# Side-chain changes in an antibody Fv directed at a cupin domain-containing protein

The target was a cupin domain-containing protein from Hyphomicrobiales, possibly a single domain of it, with the sequence: MNKLMQPASAGRPEEEKFYVVDSDAMAWGDGGGEGFLSKELLYSEDGRGAHLIKVEPGAYAGSHSHDRIEHLFVLEGDFYDQNQTYKKGDFVVREAGANHIAGSKNGALIFLMFI

The starting binder was an antibody Fv with the sequence: VH: DVQLQESGPSLVKPSQTLSLTCSVTGDSIADEIWSWIRKFPGNRLEYMGFVNPMDITVYNPSLKSRISITRDTSKNQYYLDLNSVTTEDTATYYCANHGLKYWGQGTLVTVSA VL: DIVLTQSPATLSVTPGNSVSLSCRASQSVDNVLHWYQQKSHESPRLLIKYVSTRLSGIPSRFSGSGSGTDFTLSINSVETEDFGMYFCQQNYSSPRTFGGGTKLEIK

Predicted structure:
């Protein structure tokens, strides 16, 4: 579980409840498997969150599942599971408990939310 | 505990196919990603490509249609075929896992008439 | 292809002294940069992954730093078993590429 990050930009009016994260200023960290890197954009104690995921060329994660619904959007490259390869612009939903593998041939950049 | 060992001919004639076998012991190849790398005279390393548990392959574009990486999980082996070799393919060939942490000993293949 | 340029090509050092080996990428690789050692008649050995993470069993005299395009492998108090070739390697973008290497030799 990763914590919610402070917004990269300074200050905002409290009553507006707006947040911004400068992901380009963040370093890539552990993304849950070899060749999966994460920038934690938002995090909550109950496991909800949002991440940028970089999938290195050739990265592969064997069958696994998550306790929360996974929404992902492919920003760049190719990303596949046991069923198909997804490309830039694809939005993928994995219901809680759905088993899947994950990988990329040439690398991918993904926006991922756990809700 | 995981050990990799390359095997195959040490001499191949130009225009022939270079074929190598990597034998893996100490673990199954079925659920891992396996790579081939070569080192030219002069210490230049080139990543050649990989095969994964779904038999998906990705090859270095410099090798394009000349390269094939396959596997046989029942023998716990995976293979390199490099077609239409020239003297410029003379190198030491290594098999390795995806993270390039476990490497074979390397086998020198000379391409010569 | 991302080109990794290592310098110097050869580095002569007296055991006990410290050295730094440079790796420069032709474009940003963020932190997806790894370091290998290869001694004569041996296979490459992964020393450091993701710029600064030493693998288990690698002596603490080895350390890595840098980001983006400029990376350094540092060896404090070089020991005689450290002589050999050192390569950097990126997997930020396909295909994976290696640097040309730095030979560390006894002065």
């Amino acid at each position: 579980m990763n914590k919610l990050m402070q917004p990269a930009s300074a200050g905002r009016p409290e009553e507006e409840k707006f947040y911004v994260v400068d992901s380009d200023a963040m370093a890539w960290g552990d993304g849950g498997g070899e060749g999966f890197l994460s920038k934690e954009l938002l995090y909550s104690e109950d496991g909800r969150g949002a991440h940028l995921i970089k999938v290195e060329p050739g990265a592969y994660a064997g069958s696994h599942s998550h306790d929360r619904i996974e929404h992902l959007f492919v920003l760049e490259g190719d990303f596949y599971d046991q069923n198909q390869t997804y490309k830039k612009g694809d939005f993928v939903v994995r219901e809680a408990g759905a088993n899947h593998i994950a990988g990329s041939k040439n690398g991918a950049l993904i926006f991922l939310m756990f809700i | 505990d995981v050990q990799l060992q390359e095997s195959g001919p040490s001499l191949v004639k130009p225009s022939q196919t270079l074929s190598l076998t990597c034998s893996v012991t100490g673990d199954s190849i079925a659920d891992e990603i396996w790579s081939w790398i070569r080192k030219f005279p002069g210490n230049r390393l080139e990543y050649m490509g990989f095969v994964n548990p779904m038999d998906i392959t990705v090859y270095n574009p410099s090798l394009k249609s000349r390269i094939s990486i396959t596997r046989d999980t029942s023998k716990n082996q995976y293979y390199l075929d490099l077609n239409s070799v020239t003297t410029e393919d003379t190198a030491t060939y290594y098999c390795a896992n995806h993270g390039l942490k476990y490497w074979g000993q390397g086998t020198l293949v000379t391409v010569s008439a | 292809d991302i080109v990794l340029t290592q310098s110097p090509a050869t580095l002569s050092v007296t055991p006990g002294n410290s050295v730094s080996l440079s790796c420069r990428a032709s474009q940003s690789v963020d932190n997806v940069l790894h370091w290998y050692q290869q001694k004569s008649h041996e296979s490459p050995r992964l020393l450091i992954k993701y710029v600064s993470t030493r693998l288990s069993g690698i002596p603490s005299r080895f350390s890595g730093s840098g980001s983006g395009t400029d990376f350094t492998l540092s060896i404090n108090s070089v020991e005689t078993e450290d002589f050999g070739m050192y390569f950097c390697q990126q997997n930020y973008s396909s295909p994976r590429t290696f640097g040309g290497g730095t030979k560390l030799e006894i002065k």

All structures were computed, and every statement about binding is a prediction drawn from a modeled interface rather than a measurement. Residues are numbered sequentially along each chain. Binder residues carry the prefix VH or VL, and those without a prefix belong to the target.

The site combined strand residues, including L37, K54, G58, A59, Y60 and Y80, with loop residues, including A27 to D30, E34, E56, P57 and K105. In the starting complex, CDR-H1 and CDR-H2 gathered around Y60, with CDR-H2 extending to Y80 and K105, while VH F50 and VH H98 lay against G58. CDR-L1 met W28, and all three VL loops converged on the acidic E56.

## Trial 1: VL Y50N

The modeled complex suggested that VL Y50N greatly loosened binding relative to the parent, meaning the best design so far, here the starting Fv. The CDR-L2 tyrosine had rested against L37 and E56 and hydrogen-bonded to E56. With asparagine, no reliable binding arrangement emerged. Its short amide probably could not replace the ring's packing surface, and the change was dropped.

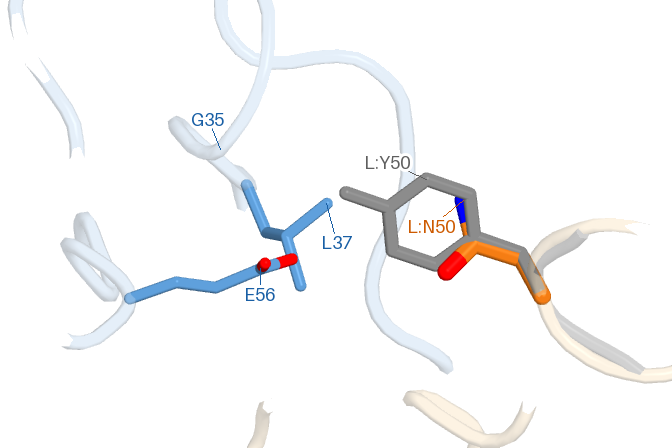
VL Y50N laid onto the parent's pose, with the old side chain in gray, the new one in orange and target G35, L37 and E56 in blue. In every panel, a dashed line is a polar contact in that particular model; the text goes by what most predictions agree on, which may be fewer bonds.

## Trial 2: VH G99M / VL V32S / VL Y50F

For VH G99M / VL V32S / VL Y50F, the predicted verdict was severe impairment. In the parent, VH G99 only grazed E34, while VL V32 and VL Y50 both packed against E56. The changes added bulk to CDR-H3, made a nonpolar CDR-L1 contact polar and removed the hydroxyl available to E56. The variant could not be placed with confidence, and the loss could not be assigned to any one change.

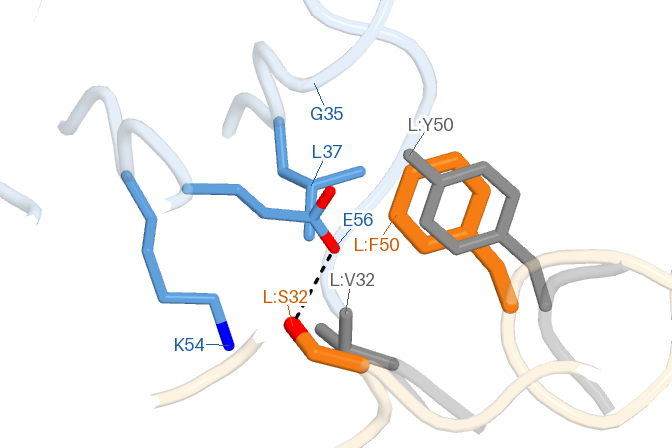
VL Y50F and VL V32S near target G35, L37, K54 and E56.

## Trial 3: VH P53Y / VH V58W / VL Y50N

When VH P53Y / VH V58W / VL Y50N was introduced, predicted binding was greatly weakened, leaving no dependable pose. Large aromatics replaced two compact CDR-H2 residues, VH P53 against Y60 and VH V58 against K105. Crowding was plausible, but VL Y50N had been very damaging alone, so the trial said little about the VH changes.

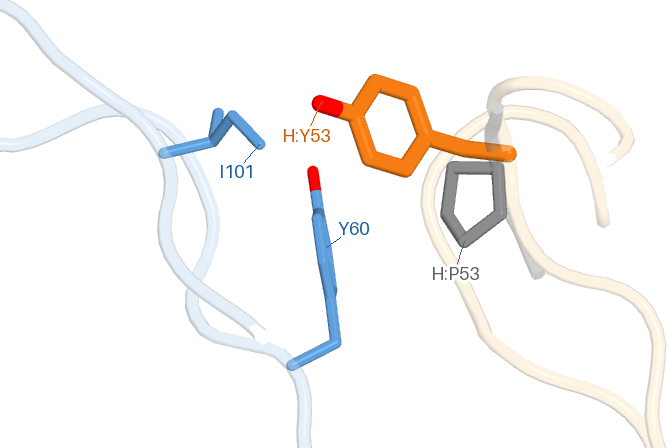
VH P53Y beside target Y60 and I101.

## Trial 4: VH F50W / VL Y92P / VL S94D

With VH F50W / VL Y92P / VL S94D engineered in, the Fv was predicted to be a far looser partner. VH F50 had lain against G58, VL S94 against P57 and N106, and the backbone of VL Y92 had hydrogen-bonded to K54. Proline restricts backbone geometry and may have distorted CDR-L3, while aspartate is costly to bury. Without a trustworthy pose the effects could not be separated, and the starting Fv remained the parent.

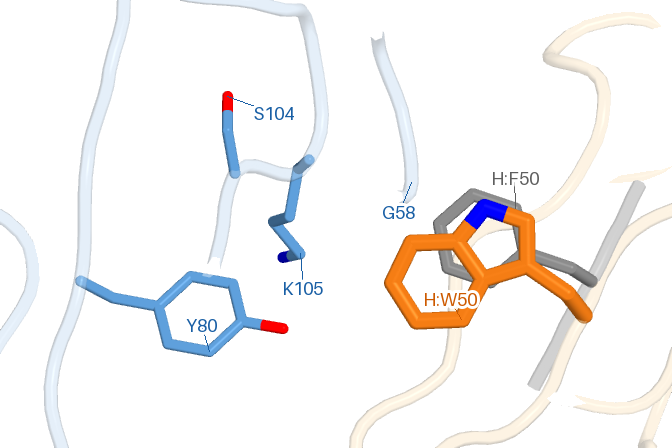
VH F50W with target G58, Y80, S104 and K105.

## Trial 5: VH F50Y / VH H98R / VL N91S

The next trial concerned VH F50Y / VH H98R / VL N91S, which helped predicted binding and became the parent. VH Y50 kept the ring contact with G58 and added a hydrogen bond to the P57 backbone. VH H98 had bonded to the G58 backbone, whereas VH R98 reached two acidic residues, bonding to the E34 backbone and forming a salt bridge with E56. VL S91 gave up the asparagine's hydrogen bonds to E56 and P57 and only brushed E56.

The pose also shifted. VH N52 gained contacts with G58 and Y60, VH V58 moved from K105 to P57, and E56 lost both its packing with VL V32 and its hydrogen bond to VL Y50. No single change could be credited with the gain.

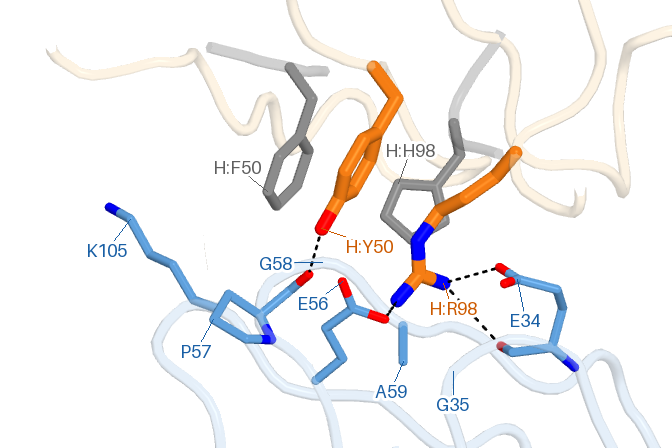
VH H98R and VH F50Y among target E34, E56, P57 and G58.

## Trial 6: VH M54F

Following VH M54F, the Fv was expected to bind far less tightly than its new parent. The methionine had fitted against both Y60 and Y80, whereas phenylalanine yielded no credible pose. A flexible chain can adapt to neighboring aromatic rings, and a rigid, broader ring probably could not.

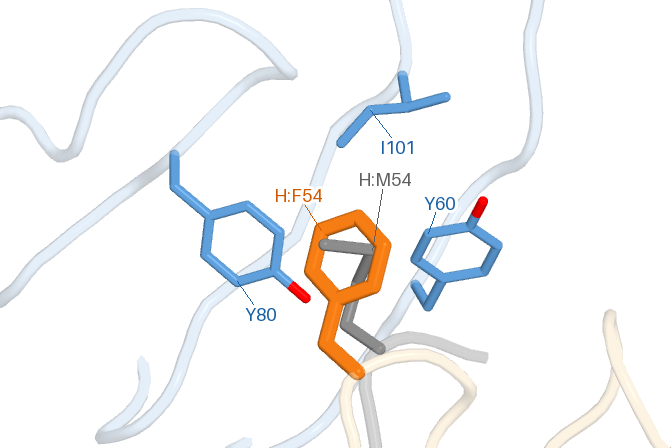
VH M54F beside target Y60, Y80 and I101.

## Trial 7: VH I56N

The modeled complex suggested that VH I56N loosened binding. Isoleucine had packed against Y80 and K105, but asparagine retained only K105. Elsewhere, the losses included a salt bridge from VL R96 to E34, and VH E32 came near the like charge of E34. A nonpolar side chain appeared to suit the Y80 ring better, and isoleucine was kept.

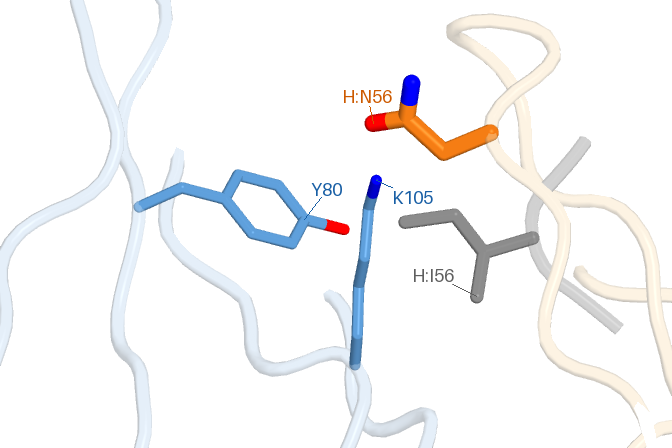
VH I56N with target Y80 and K105.

## Trial 8: VH M54L

For VH M54L, the predicted verdict was essentially no change. Leucine held Y60 but lost Y80. VH Y50 switched its hydrogen bond from the P57 backbone to that of K105, and VH N52 lost its bond to G58. Set beside trial 6, this suggested that the position accepted an aliphatic chain more readily than a ring. The parent retained methionine.

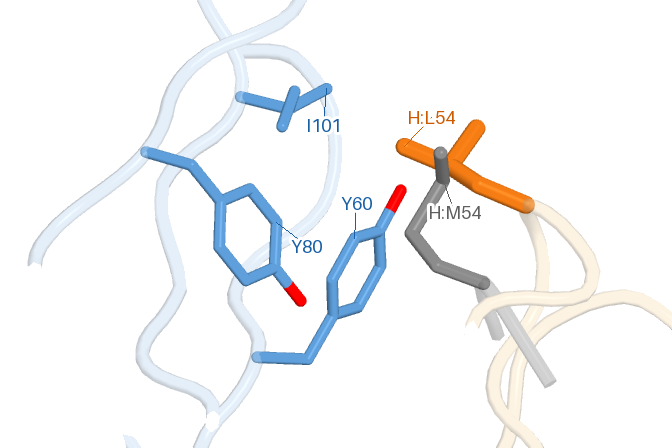
VH M54L near target Y60, Y80 and I101.

## Trial 9: VH P53M

When VH P53M was introduced, predicted binding was greatly weakened, and the Fv could not be positioned reliably. Proline had sat against Y60. Its ring both packs well on aromatics and restrains the backbone, so methionine may have disturbed the contact and the shape of CDR-H2 together.

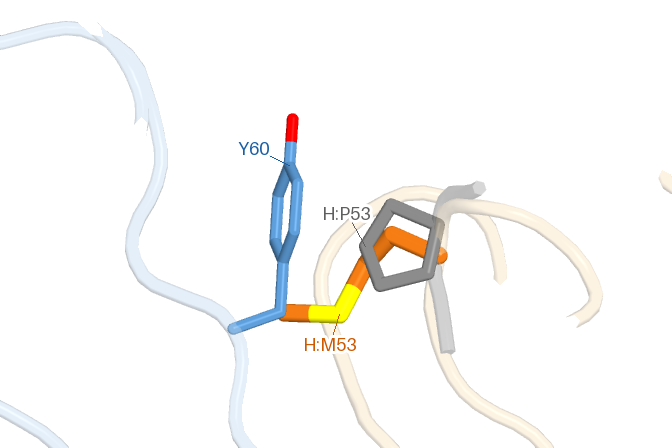
VH P53M beside target Y60.

## Trial 10: VH N52Q

With VH N52Q engineered in, the Fv was predicted to be an essentially unchanged partner. Asparagine had hydrogen-bonded to Y80 and the G58 backbone while touching Y60. Glutamine preserved both bonds, added one to the S104 backbone and packed against G58 and Y80 instead. However, VH M54 lost Y60 and VH I33 lost A59. The gains and losses seemed to cancel, and asparagine stayed.

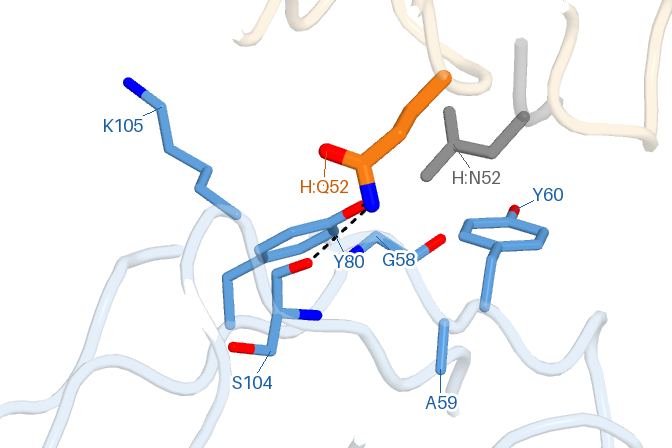
VH N52Q among target G58, Y60, Y80 and S104.

## Trial 11: VH N52R

A further change at this position, VH N52R, badly hurt predicted binding. No convincing pose remained to show what became of the bonds to G58 and Y80. Since both amides had been tolerated, arginine was probably too long for the space, or its charge too costly to bury there.

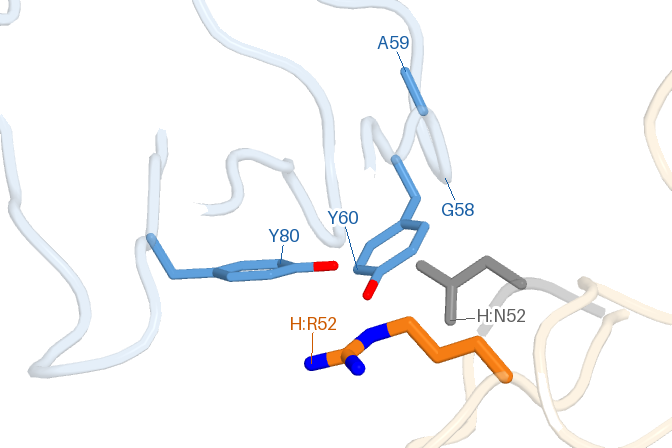
VH N52R with target G58, A59, Y60 and Y80.

## Trial 12: VH D31R / VH N52Y / VH G99F

Following VH D31R / VH N52Y / VH G99F, the Fv was expected to bind far less tightly, and its placement was uncertain. VH D31 and VH G99 had made only glancing contact with Y60 and E34, respectively, whereas VH N52 had engaged G58, Y60 and Y80. Replacing that amide with a bulky ring was a plausible cause, although the other two enlargements could also have contributed. None was carried forward.

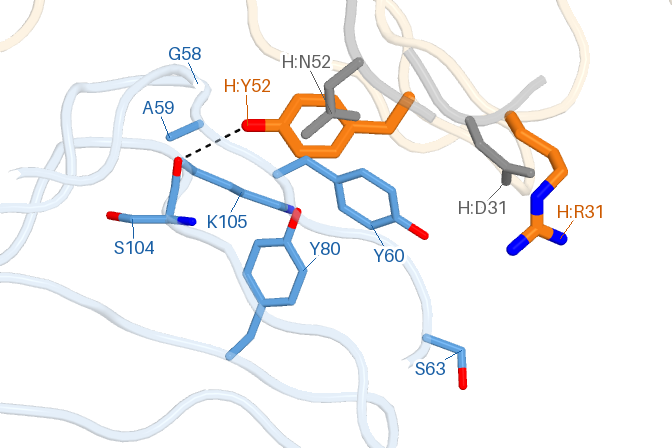
VH N52Y and VH D31R near target G58, Y60, S63 and Y80.

## Trial 13: VL Y50F

The modeled complex suggested that VL Y50F tightened binding, and the variant became the parent. The tyrosine had lost its hydrogen bond to E56 in trial 5 and packed only against L37. Phenylalanine kept L37 and also reached W28, G29 and D30. Removing a hydroxyl that no longer had a partner may have let the ring settle against this loop. The same change had been part of the unfavorable trial 2, but alongside two others and in a parent that still made the E56 bond.

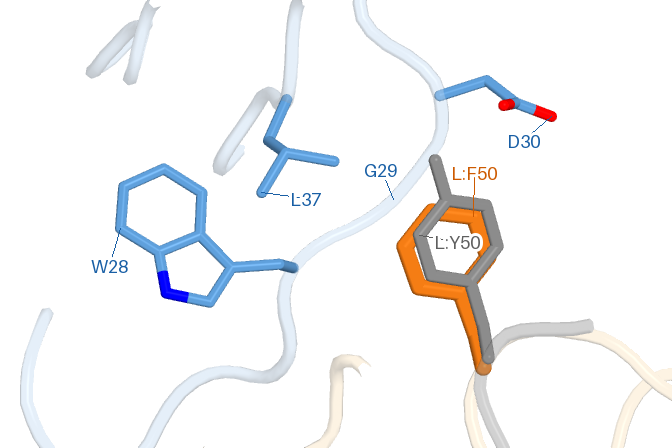
VL Y50F with target W28, G29, D30 and L37.

## Trial 14: VH R98H

For VH R98H, which restored the starting residue, the predicted verdict was improvement, and the change was carried forward. Arginine had bonded to the E34 and P57 backbones, packed against E34 and A59, and formed a salt bridge with E56. Histidine packed against E34 and hydrogen-bonded to E56, rather than returning to G58. These sparser contacts did not explain the gain, although a compact ring may be cheaper to immobilize and bury. Arginine was evidently not required in this background.

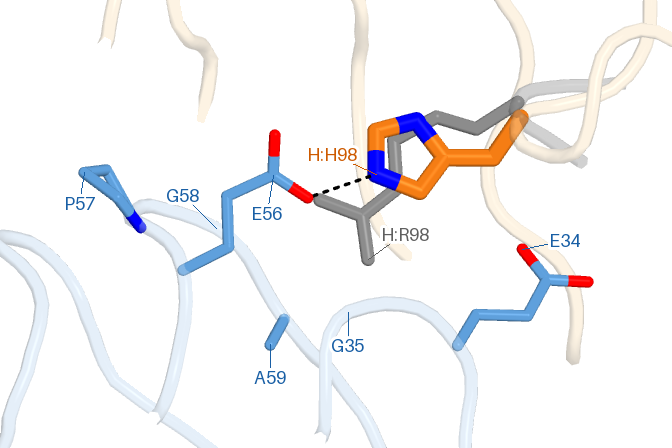
VH R98H among target E34, E56, P57 and A59.

## Trial 15: VH I33Y

When VH I33Y was introduced, predicted binding was greatly weakened. The CDR-H1 isoleucine had nestled against A59 and Y60, and tyrosine gave no reliable complex. The longer aromatic side chain probably lacked room against this strand.

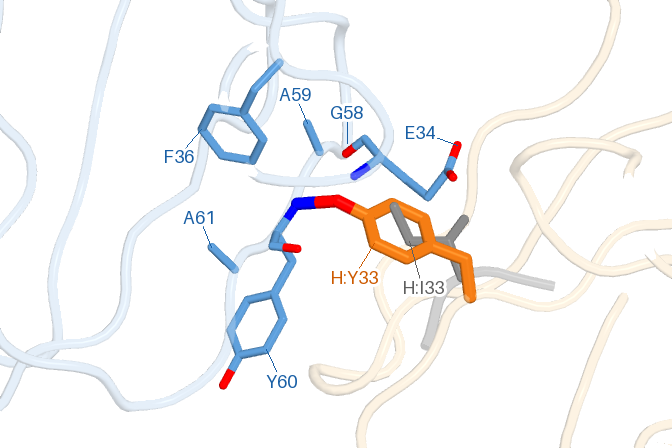
VH I33Y near target E34, F36, A59 and Y60.

## Trial 16: VL Y92G

With VL Y92G engineered in, the Fv was predicted to be a looser partner. The backbone hydrogen bond to K54 survived, but the packing against that lysine disappeared. The side chain therefore seemed to matter, either by covering the lysine's aliphatic stem or by keeping CDR-L3 less flexible than glycine would. Tyrosine was retained.

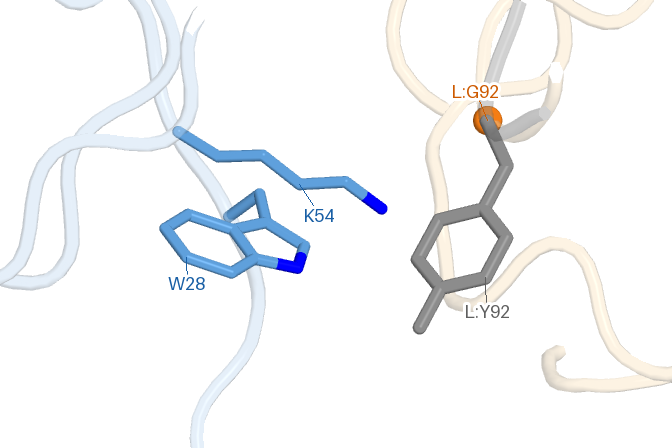
VL Y92G beside target W28 and K54.

## Trial 17: VH Y50W

This trial concerned VH Y50W, which made little difference to predicted binding. Tryptophan, like tyrosine, hydrogen-bonded to the P57 backbone, but it packed against E56 instead of G58. Either aromatic donor appeared adequate, and the parent was unchanged.

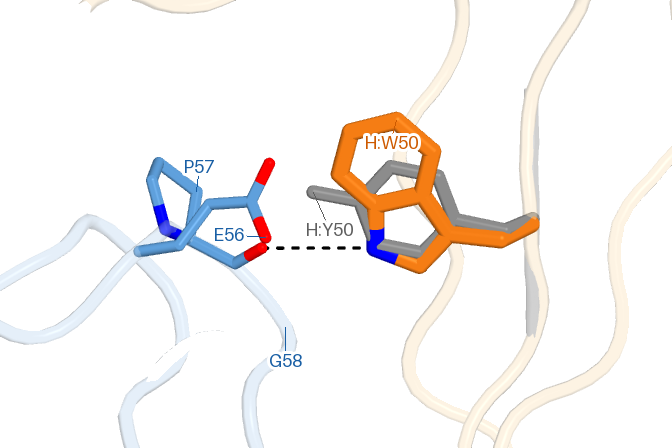
VH Y50W with target E56, P57 and G58.

## The resulting design and the preferences of the target

The best design overall came from trial 14 and had the sequence: VH: DVQLQESGPSLVKPSQTLSLTCSVTGDSIADEIWSWIRKFPGNRLEYMGYVNPMDITVYNPSLKSRISITRDTSKNQYYLDLNSVTTEDTATYYCANHGLKYWGQGTLVTVSA VL: DIVLTQSPATLSVTPGNSVSLSCRASQSVDNVLHWYQQKSHESPRLLIKFVSTRLSGIPSRFSGSGSGTDFTLSINSVETEDFGMYFCQQSYSSPRTFGGGTKLEIK

It differed from the start by VH F50Y / VL Y50F / VL N91S and was predicted to bind far better, with a confidently modeled interface.

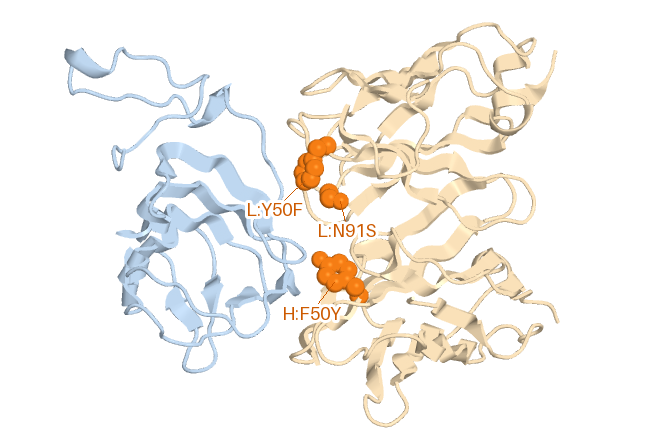
The final complex, with the target in pale blue, the binder in pale orange and the side chains that differ from the start as orange spheres.

Around Y60 and Y80, the predictions favored nonpolar, nonaromatic side chains: VH I33, VH P53, VH I56, and methionine or leucine at VH 54. Among these, an amide at VH 52, either asparagine or glutamine, supplied hydrogen bonds to Y80 and the G58 backbone. At VH 50, tyrosine or tryptophan offered both a ring and a donor for the P57 backbone.

At the acidic E34 and E56, the final background favored histidine over arginine at VH 98, with VL R96 providing a salt bridge to E56. VL S91 was retained but never tested alone. The surface from W28 to D30, together with L37, favored phenylalanine at VL 50 once the pose had shifted, supported by CDR-L1 on W28 and a salt bridge from VL K49 to target D30. K54 was better served by VL Y92 than by a backbone bond alone.

The predictions argued against extra bulk at VH 33, VH 52, VH 53 and VH 54, against asparagine in place of the packing residues at VH 56 and VL 50, and against removing the side chain at VL 92. Overall, they favored a close fit against the target's tyrosines, with polar groups placed where a partner lay within reach.